Scientist: The target is a YbaB/EbfC DNA-binding family protein from Nocardia: MSNPVMDEIEARARRALNRLRDLGDEMAKVRARESSEDGAVTVEVDGSGALRDLRFTSAVSRMSPGEFEQVVVSTAHRAAAEAMARMGALITEFNEESAAQT

The starting nanobody, numbered sequentially along its chain, is: EVQLVESGGGLVQPGGSLRLSCAASGRTSNVIVMGWYRQAPGKGRELVAGINTGSGSTGYADSVKGRFTISRDNAKNTLYLQMNSLRPEDTAVYYCAFYVFLSLSGVTELLSYWGQGTLVTVSS

Co-folded model of the target and the binder:
Amino acid sequence: MSNPVMDEIEARARRALNRLRDLGDEMAKVRARESSEDGAVTVEVDGSGALRDLRFTSAVSRMSPGEFEQVVVSTAHRAAAEAMARMGALITEFNEESAAQT
Amino acid sequence: EVQLVESGGGLVQPGGSLRLSCAASGRTSNVIVMGWYRQAPGKGRELVAGINTGSGSTGYADSVKGRFTISRDNAKNTLYLQMNSLRPEDTAVYYCAFYVFLSLSGVTELLSYWGQGTLVTVSS
Repeated sequence: MSNPVMDEIEARARRALNRLRDLGDEMAKVRARESSEDGAVTVEVDGSGALRDLRFTSAVSRMSPGEFEQVVVSTAHRAAAEAMARMGALITEFNEESAAQT
Repeated sequence: EVQLVESGGGLVQPGGSLRLSCAASGRTSNVIVMGWYRQAPGKGRELVAGINTGSGSTGYADSVKGRFTISRDNAKNTLYLQMNSLRPEDTAVYYCAFYVFLSLSGVTELLSYWGQGTLVTVSS
């Protein structure tokens, strides 16, 4: 036996779940790519800062191991900062959208 | 943690060939770059060749391009360096290095693991 009040509650809950799922899908697509100043190292990370790609040129052969590690980490930090900024923007847009729909 | 053991070094004449192996044990799932470095007497370590474990793309020092080939066997957790057309200036201790990328609490780190090295001597 249908209950109109319960049906509306269920529909609102389902719409909220769909919007959360869509946010999650957009966040999963976030990528940021950065290169070192000389282009020797390029890093791509996802929204969590996890490494997705690392490329380097022959110029890295002139770096000591410590220099290579520092260049990779500094480049990765810049990529992660961009990814986090994009993630924050998505969350802000979601929250503003949710407030507008109440 | 990762443990690395190099092998395959030795004495070879100029123009000869050697194949170096680096056997890895331990947790290798987060290894993102594998590479070969070398250190000649009185010099610092220099990168010879590297391979990205995800894409499989490779990179080489200009001094070894066309002569050396880096490769891996995923099933055996083994990294190789095929060295052809060897020259006296290739004489060095060769080290393999595995790099692990960590992202913890928004902090990124690159950890390196090294073997003990294997000596390659190119001499008449």

Colleague: Every structure and binding outcome here comes from computation, not from measurement.

Scientist: Does predicted binding get worse or better with I32V in the binder's CDR1 and N52S in CDR2?

Colleague: Better, most likely, so this candidate becomes the reference. Both smaller residues keep their jobs: V32 rests against target L51, and S52 hydrogen-bonds to the backbone of target L54. Binder S55 gains a hydrogen bond to target D53, while framework R45 leaves target P65. Neither swap can be credited alone.

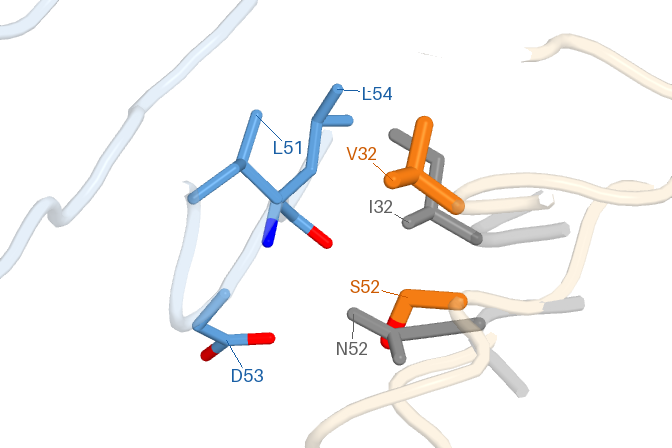
N52S and I32V near target L51, D53 and L54, with old side chains gray, new ones orange and target residues blue. These views use one predicted model apiece and draw its polar contacts as dashes; the discussion ignores those that don't recur across predictions.

Scientist: Relative to the reference, would S52W with S112R in CDR3 be expected to raise or lower binding?

Colleague: Lower it, most likely, so the reference stays. The serines hydrogen-bond to the target's L54 backbone and E69 side chain. With the swaps, the binder cannot be placed reliably. Arginine might seem a natural partner for E69, but both replacements need much more room.

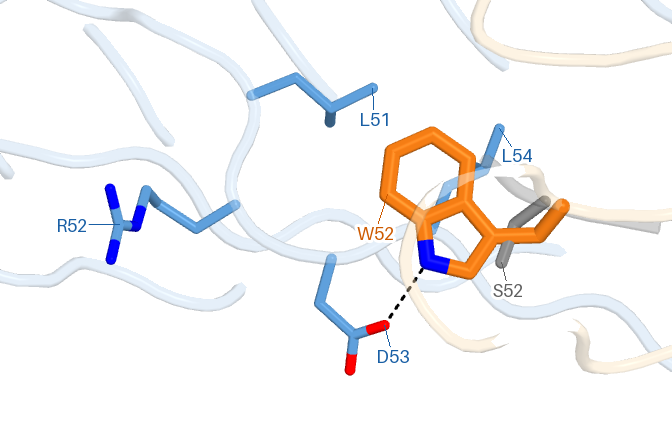
S52W beside target L51, R52, D53 and L54.

Scientist: Is the binder predicted to be worse after G50R and S57H in CDR2, plus L110E in CDR3?

Colleague: Yes, far worse, and its position becomes uncertain. In the reference, G50 grazes target F56, S57 lies against target R55, and L110 contacts target E69 and V72. Glutamate near E69 could be repelled, and arginine could crowd F56, but the effects cannot be separated.

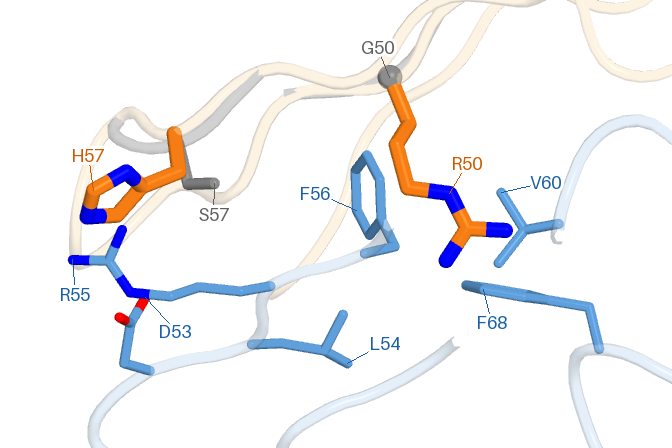
S57H and G50R overlaid on the earlier design's pose, near target R55, F56 and V60.

Scientist: Do S52Y, F101Y and L110K leave modelled binding unchanged?

Colleague: No, predicted binding drops sharply, with no dependable arrangement of the complex. Tyrosine replaces the small serine that bonds to the target's backbone. In CDR3, F101 normally touches target L51 and A76, and L110 touches V72, so a hydroxyl and a charge may be unwelcome on these nonpolar surfaces.

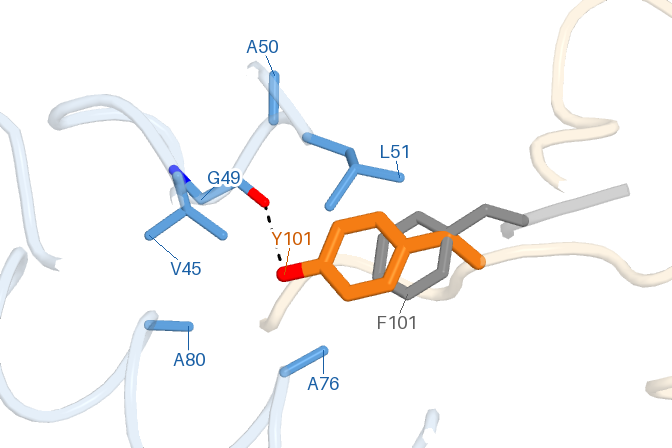
F101Y near target G49, L51 and A76.

Scientist: Is the candidate with G50Y, S55G and F101I expected to bind better or worse?

Colleague: Much worse, most likely, and how it would dock is unclear. It puts a ring where glycine skims target F56, removes the hydroxyl that bonds to target D53, and takes the aromatic ring away from target L51 and A76. Any of these could contribute.

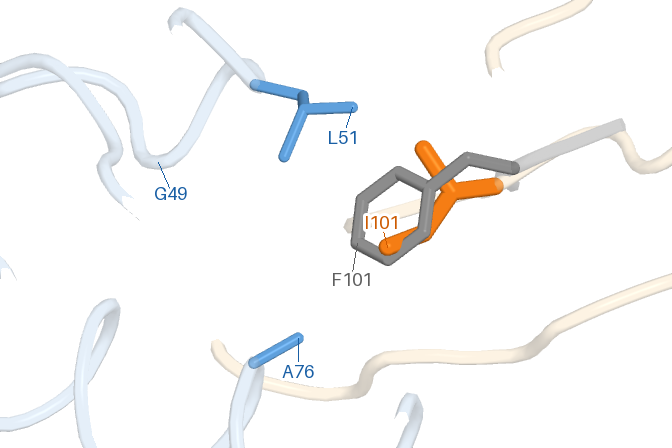
F101I beside target G49, L51 and A76.

Scientist: Would G50R, S52Y and G54D, all in CDR2, be expected to raise or lower binding?

Colleague: They are predicted to lower it greatly, leaving the docking unresolved. The original small residues face the target's strand, with binder G54 just brushing target R52. Enlarging them together may prevent a close approach, and aspartate could also be repelled by target D53.

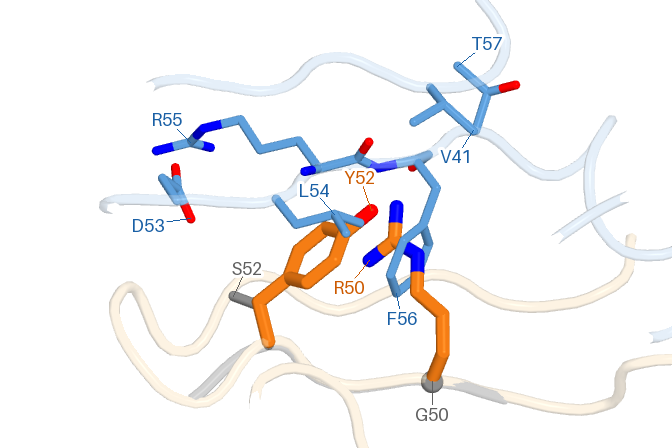
S52Y and G50R overlaid on the earlier design's pose, near target D53, L54, R55 and F56.

Scientist: Is the binder expected to be worse with S112H alone?

Colleague: Yes, it is predicted to bind worse, so we keep serine. Histidine still hydrogen-bonds to target E69 and also leans against it. The contacts therefore don't explain the decline, though a compact side chain may simply fit better.

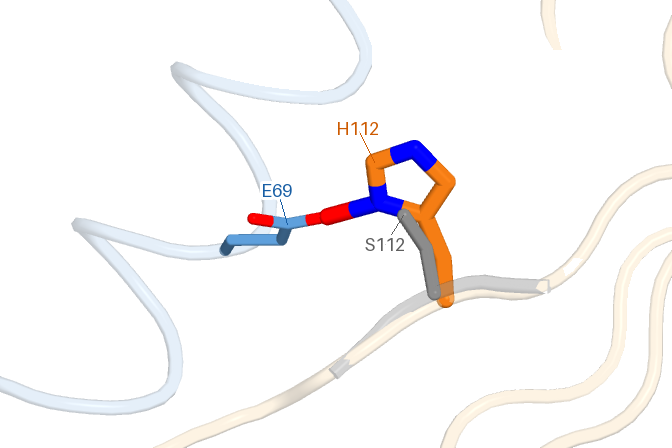
S112H beside target E69.

Scientist: Does G54L alone leave computed binding unchanged?

Colleague: No, predicted binding rises a great deal, and this is the new reference. Glycine hardly reaches target R52, whereas leucine settles against target L51 and D53. Binder V32 now also reaches target L54, and the backbone of framework Y60 bonds to target S58, although binder S55 loses its bond to D53. A side chain here plausibly helps seat CDR2 along the strand.

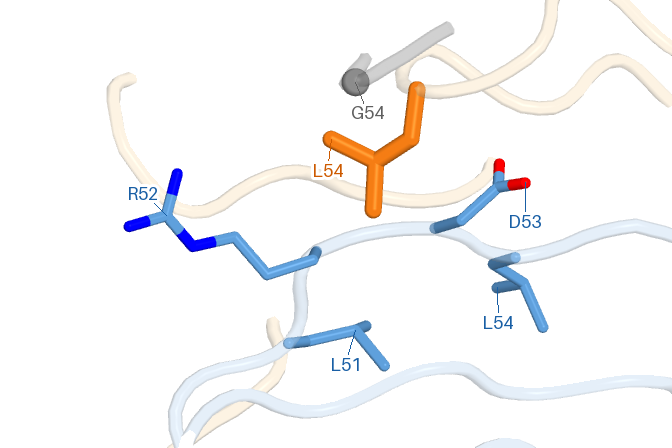
G54L near target L51, R52, D53 and L54.

Scientist: Does predicted binding get worse or better with S57T?

Colleague: Most likely neither, so the reference stands. In this design, binder S57 hydrogen-bonds to the backbone of target F56. Threonine preserves that bond and adds contact with target R55, with no evident benefit from its extra methyl group.

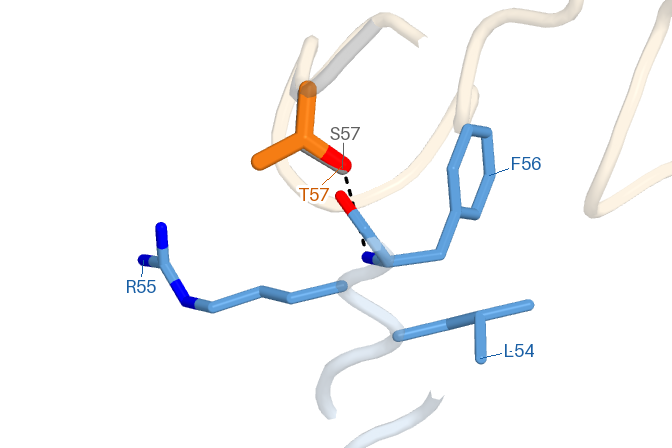
S57T beside target L54, R55 and F56.

Scientist: Would S103L, L104R and T108P in CDR3 be expected to raise or lower binding?

Colleague: Raise it, most likely, and all three are carried forward. Leucine at 103 rests on target G49, which serine only skims. Position 108 shifts from target V73 and H77 to A76 and H77, while 104 makes no lasting contact before or after. Better coverage of the target's loop or a stiffer CDR3 could help, but no swap is isolated.

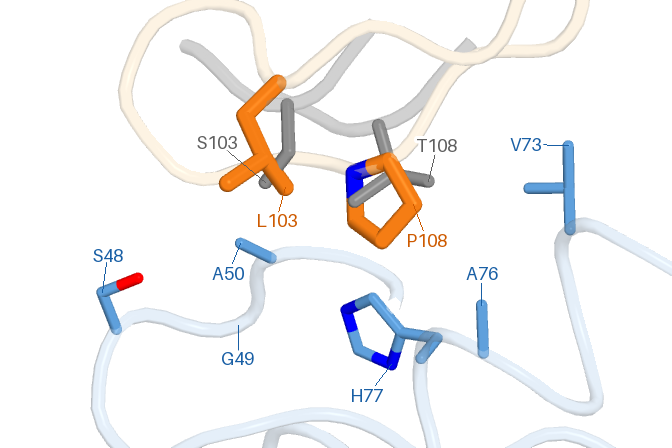
T108P and S103L near target G49, V73, A76 and H77.

Scientist: Is the binder expected to be worse after G50F than the reference is?

Colleague: Yes, predicted binding is weaker, so glycine stays. The ring reaches target F56, V60 and F68, where glycine only grazes F56. Binder S57 gains contact with target R55, but Y60 loses its backbone bond to target S58. Even nonpolar bulk may disturb the fit here, consistent with the earlier arginine and tyrosine candidates.

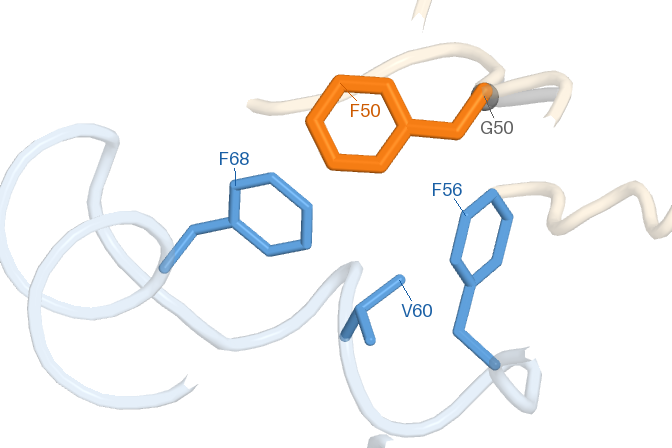
G50F among target F56, V60 and F68.

Scientist: Does the binder swap L54I leave modelled binding unchanged?

Colleague: Yes, the prediction is about the same, and we keep leucine. Isoleucine lies against target L51 and D53 just as leucine does, so the exact branching seems unimportant.

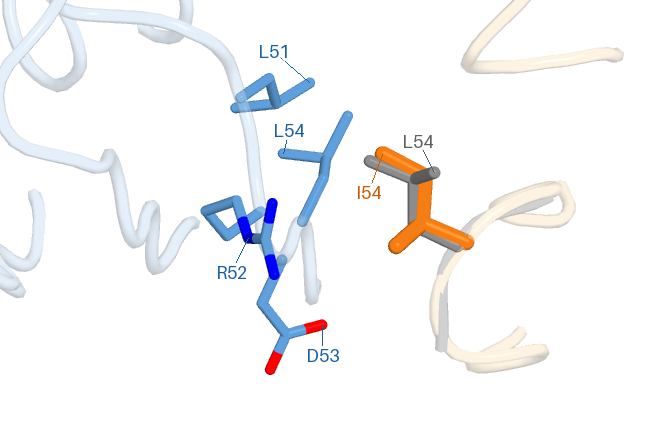
Binder L54I near target L51, R52, D53 and L54.

Scientist: Does predicted binding get worse or better with S55D, T58R and P108L?

Colleague: Worse, most likely, so none is kept. Binder S55 bonds to the backbone of target L54 and touches R55. Aspartate trades that bond for a salt bridge with target R55, but sits near the like charge of D53, which may offset the gain. Binder R58 only brushes the target, L108 keeps proline's contacts with A76 and H77, and binder L54 newly touches target L54. The cause remains uncertain.

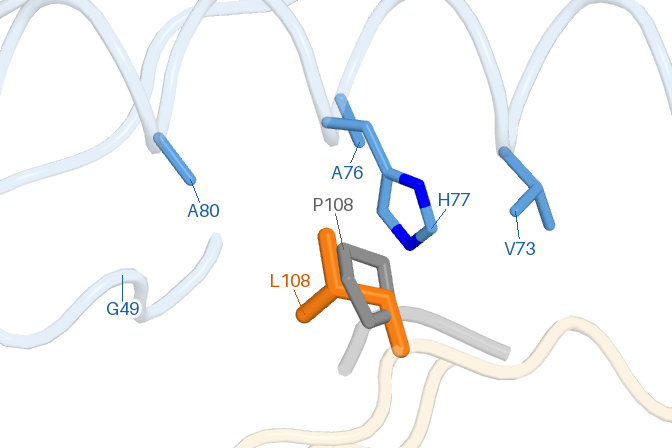
P108L near target V73, A76 and H77.

Scientist: Would S57A, G59T and Y99F be predicted to raise or lower binding?

Colleague: Neither; they would likely leave it about the same, and the reference holds. Alanine gives up the bond to target F56's backbone, and binder Y60 loses its bond to target S58. But T59 touches F56 and bonds to the backbone at target T57 and S58, all of which glycine only skims, so gains may balance losses. In CDR3, F99 contacts target F68 and E69 as tyrosine does.

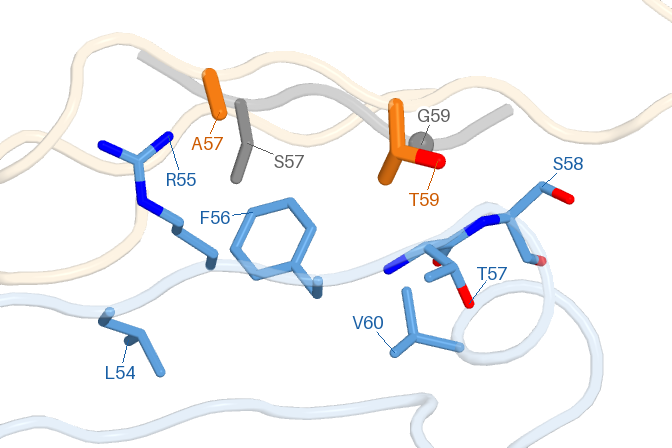
G59T and S57A near target F56, T57 and S58.

Scientist: Is the binder expected to be worse with S52W on its own?

Colleague: Yes, it is predicted to bind far worse, so serine stays. Tryptophan still touches target F56 but loses the bond to target L54's backbone. Binder V33 also parts from target L54, and binder S55 from L54 and R55, while framework R45 regains target P65. The large ring probably pushes the binder off the strand, which fits the earlier candidates with aromatics here.

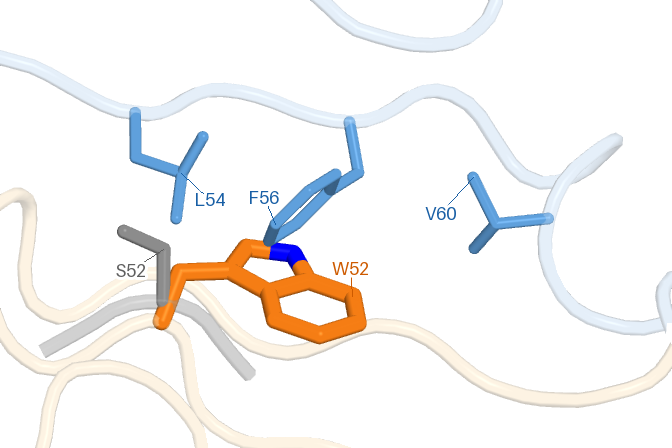
S52W beside target L54, F56 and V60.

Scientist: Does the binder swap L54S leave computed binding unchanged?

Colleague: Yes, essentially unchanged in the prediction, so leucine remains. Serine replaces leucine's packing against target L51 and D53 with hydrogen bonds to D53 and the backbone of target L54. Binder S57 exchanges its bond to target F56 for contact with R55. Apparently either packing or hydrogen bonding can serve at this position.

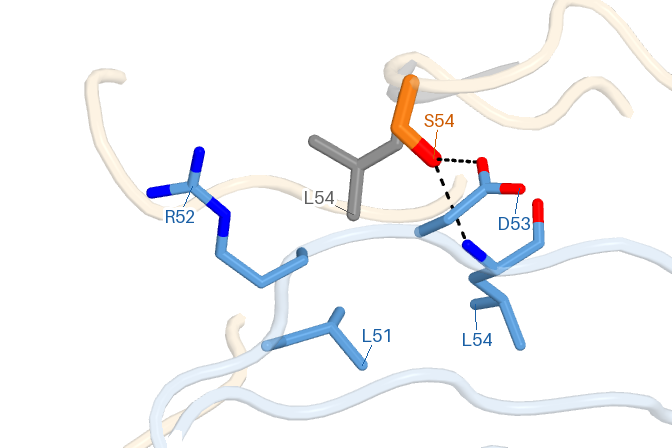
Binder L54S near target L51, D53 and L54.

Scientist: Does predicted binding get worse or better with L110M?

Colleague: Most likely neither, and the reference is retained. Methionine covers the same patch of target helix as leucine: F68, E69 and V72. Both are nonpolar and similar in size, unlike the charged residues in the earlier combinations.

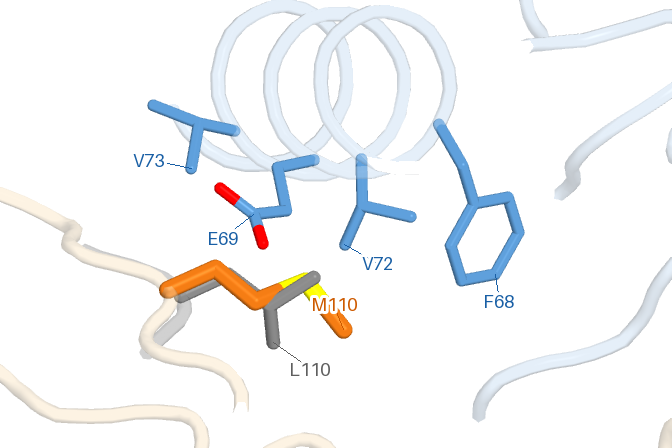
L110M near target F68, E69 and V72.

Scientist: Would L54G, F101L and E109I be expected to raise or lower binding?

Colleague: Lower it, most likely, so they are dropped. Binder G54 has no lasting contact where leucine met target L51 and D53. L101 keeps target L51 but loses A76, and I109 loses glutamate's faint touch on V73. Binder P108 gains target V73, while L110 loses F68. Glycine is a plausible contributor, given the earlier gain from replacing it, but the other swaps may matter too.

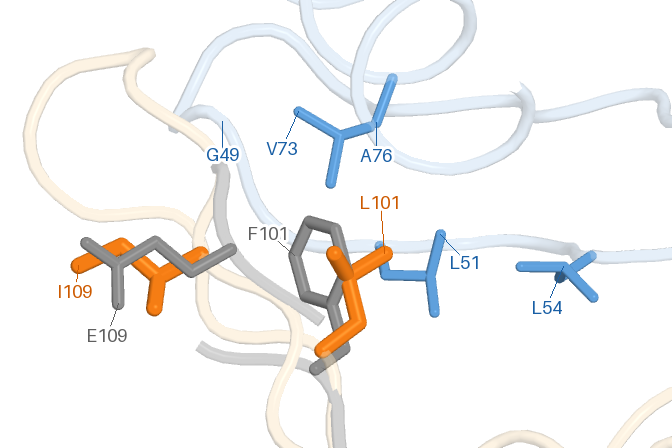
F101L and E109I near target L51, V73 and A76.

Scientist: Which design comes out best overall?

Colleague: The one carrying I32V, N52S, G54L, S103L, L104R and T108P. It is predicted to bind far better than the start, with a confidently modelled interface.

Its sequence is: EVQLVESGGGLVQPGGSLRLSCAASGRTSNVVVMGWYRQAPGKGRELVAGISTLSGSTGYADSVKGRFTISRDNAKNTLYLQMNSLRPEDTAVYYCAFYVFLLRSGVPELLSYWGQGTLVTVSS

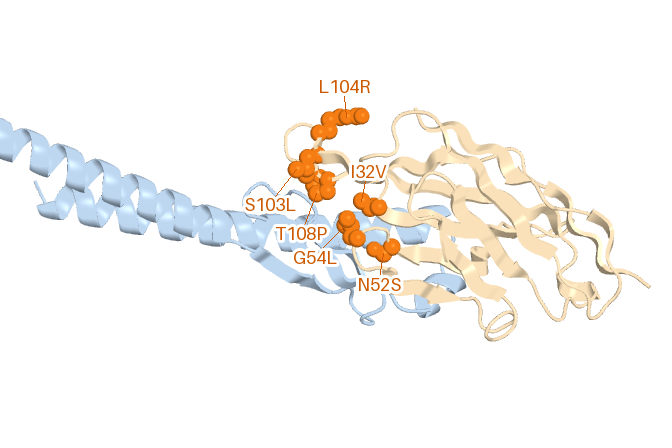
The whole final complex, with the target pale blue, the binder pale orange and side chains that differ from the start as orange spheres.

Scientist: What does this target want from a binder?

Colleague: The predictions favor a compact CDR2 along the target's strand from D53 to F56, with glycine at binder position 50 and small hydrogen-bonding residues at 52, 55 and 57, though 57 has some latitude. The clearest single gain comes from a side chain at binder 54, where leucine, isoleucine and serine do about equally well. Beside these, binder V32 and V33 cover target L51, L54, F56 and F68.

In CDR3, they favor largely nonpolar surfaces: an aromatic at 99 against target F68 and E69, phenylalanine at 101 against L51 and A76, and leucine or methionine at 110 against F68, E69 and V72. Binder S112 bonds to target E69, while binder L103 and P108, adopted together with R104, reach target G49, A76 and H77. From the framework, Y37 and W114 meet target P65, L47 meets V60 and S61, and D62 pairs with R62.

The predictions argue against bulk at binder 50 and 52, histidine at 112 and glycine at 54. Charges at 110 and aspartate at 54 or 55 also look unfavorable, though they appear only in combinations. Extra contacts alone do not ensure better predicted binding, and preserving the close fit along the target's backbone seems to matter more.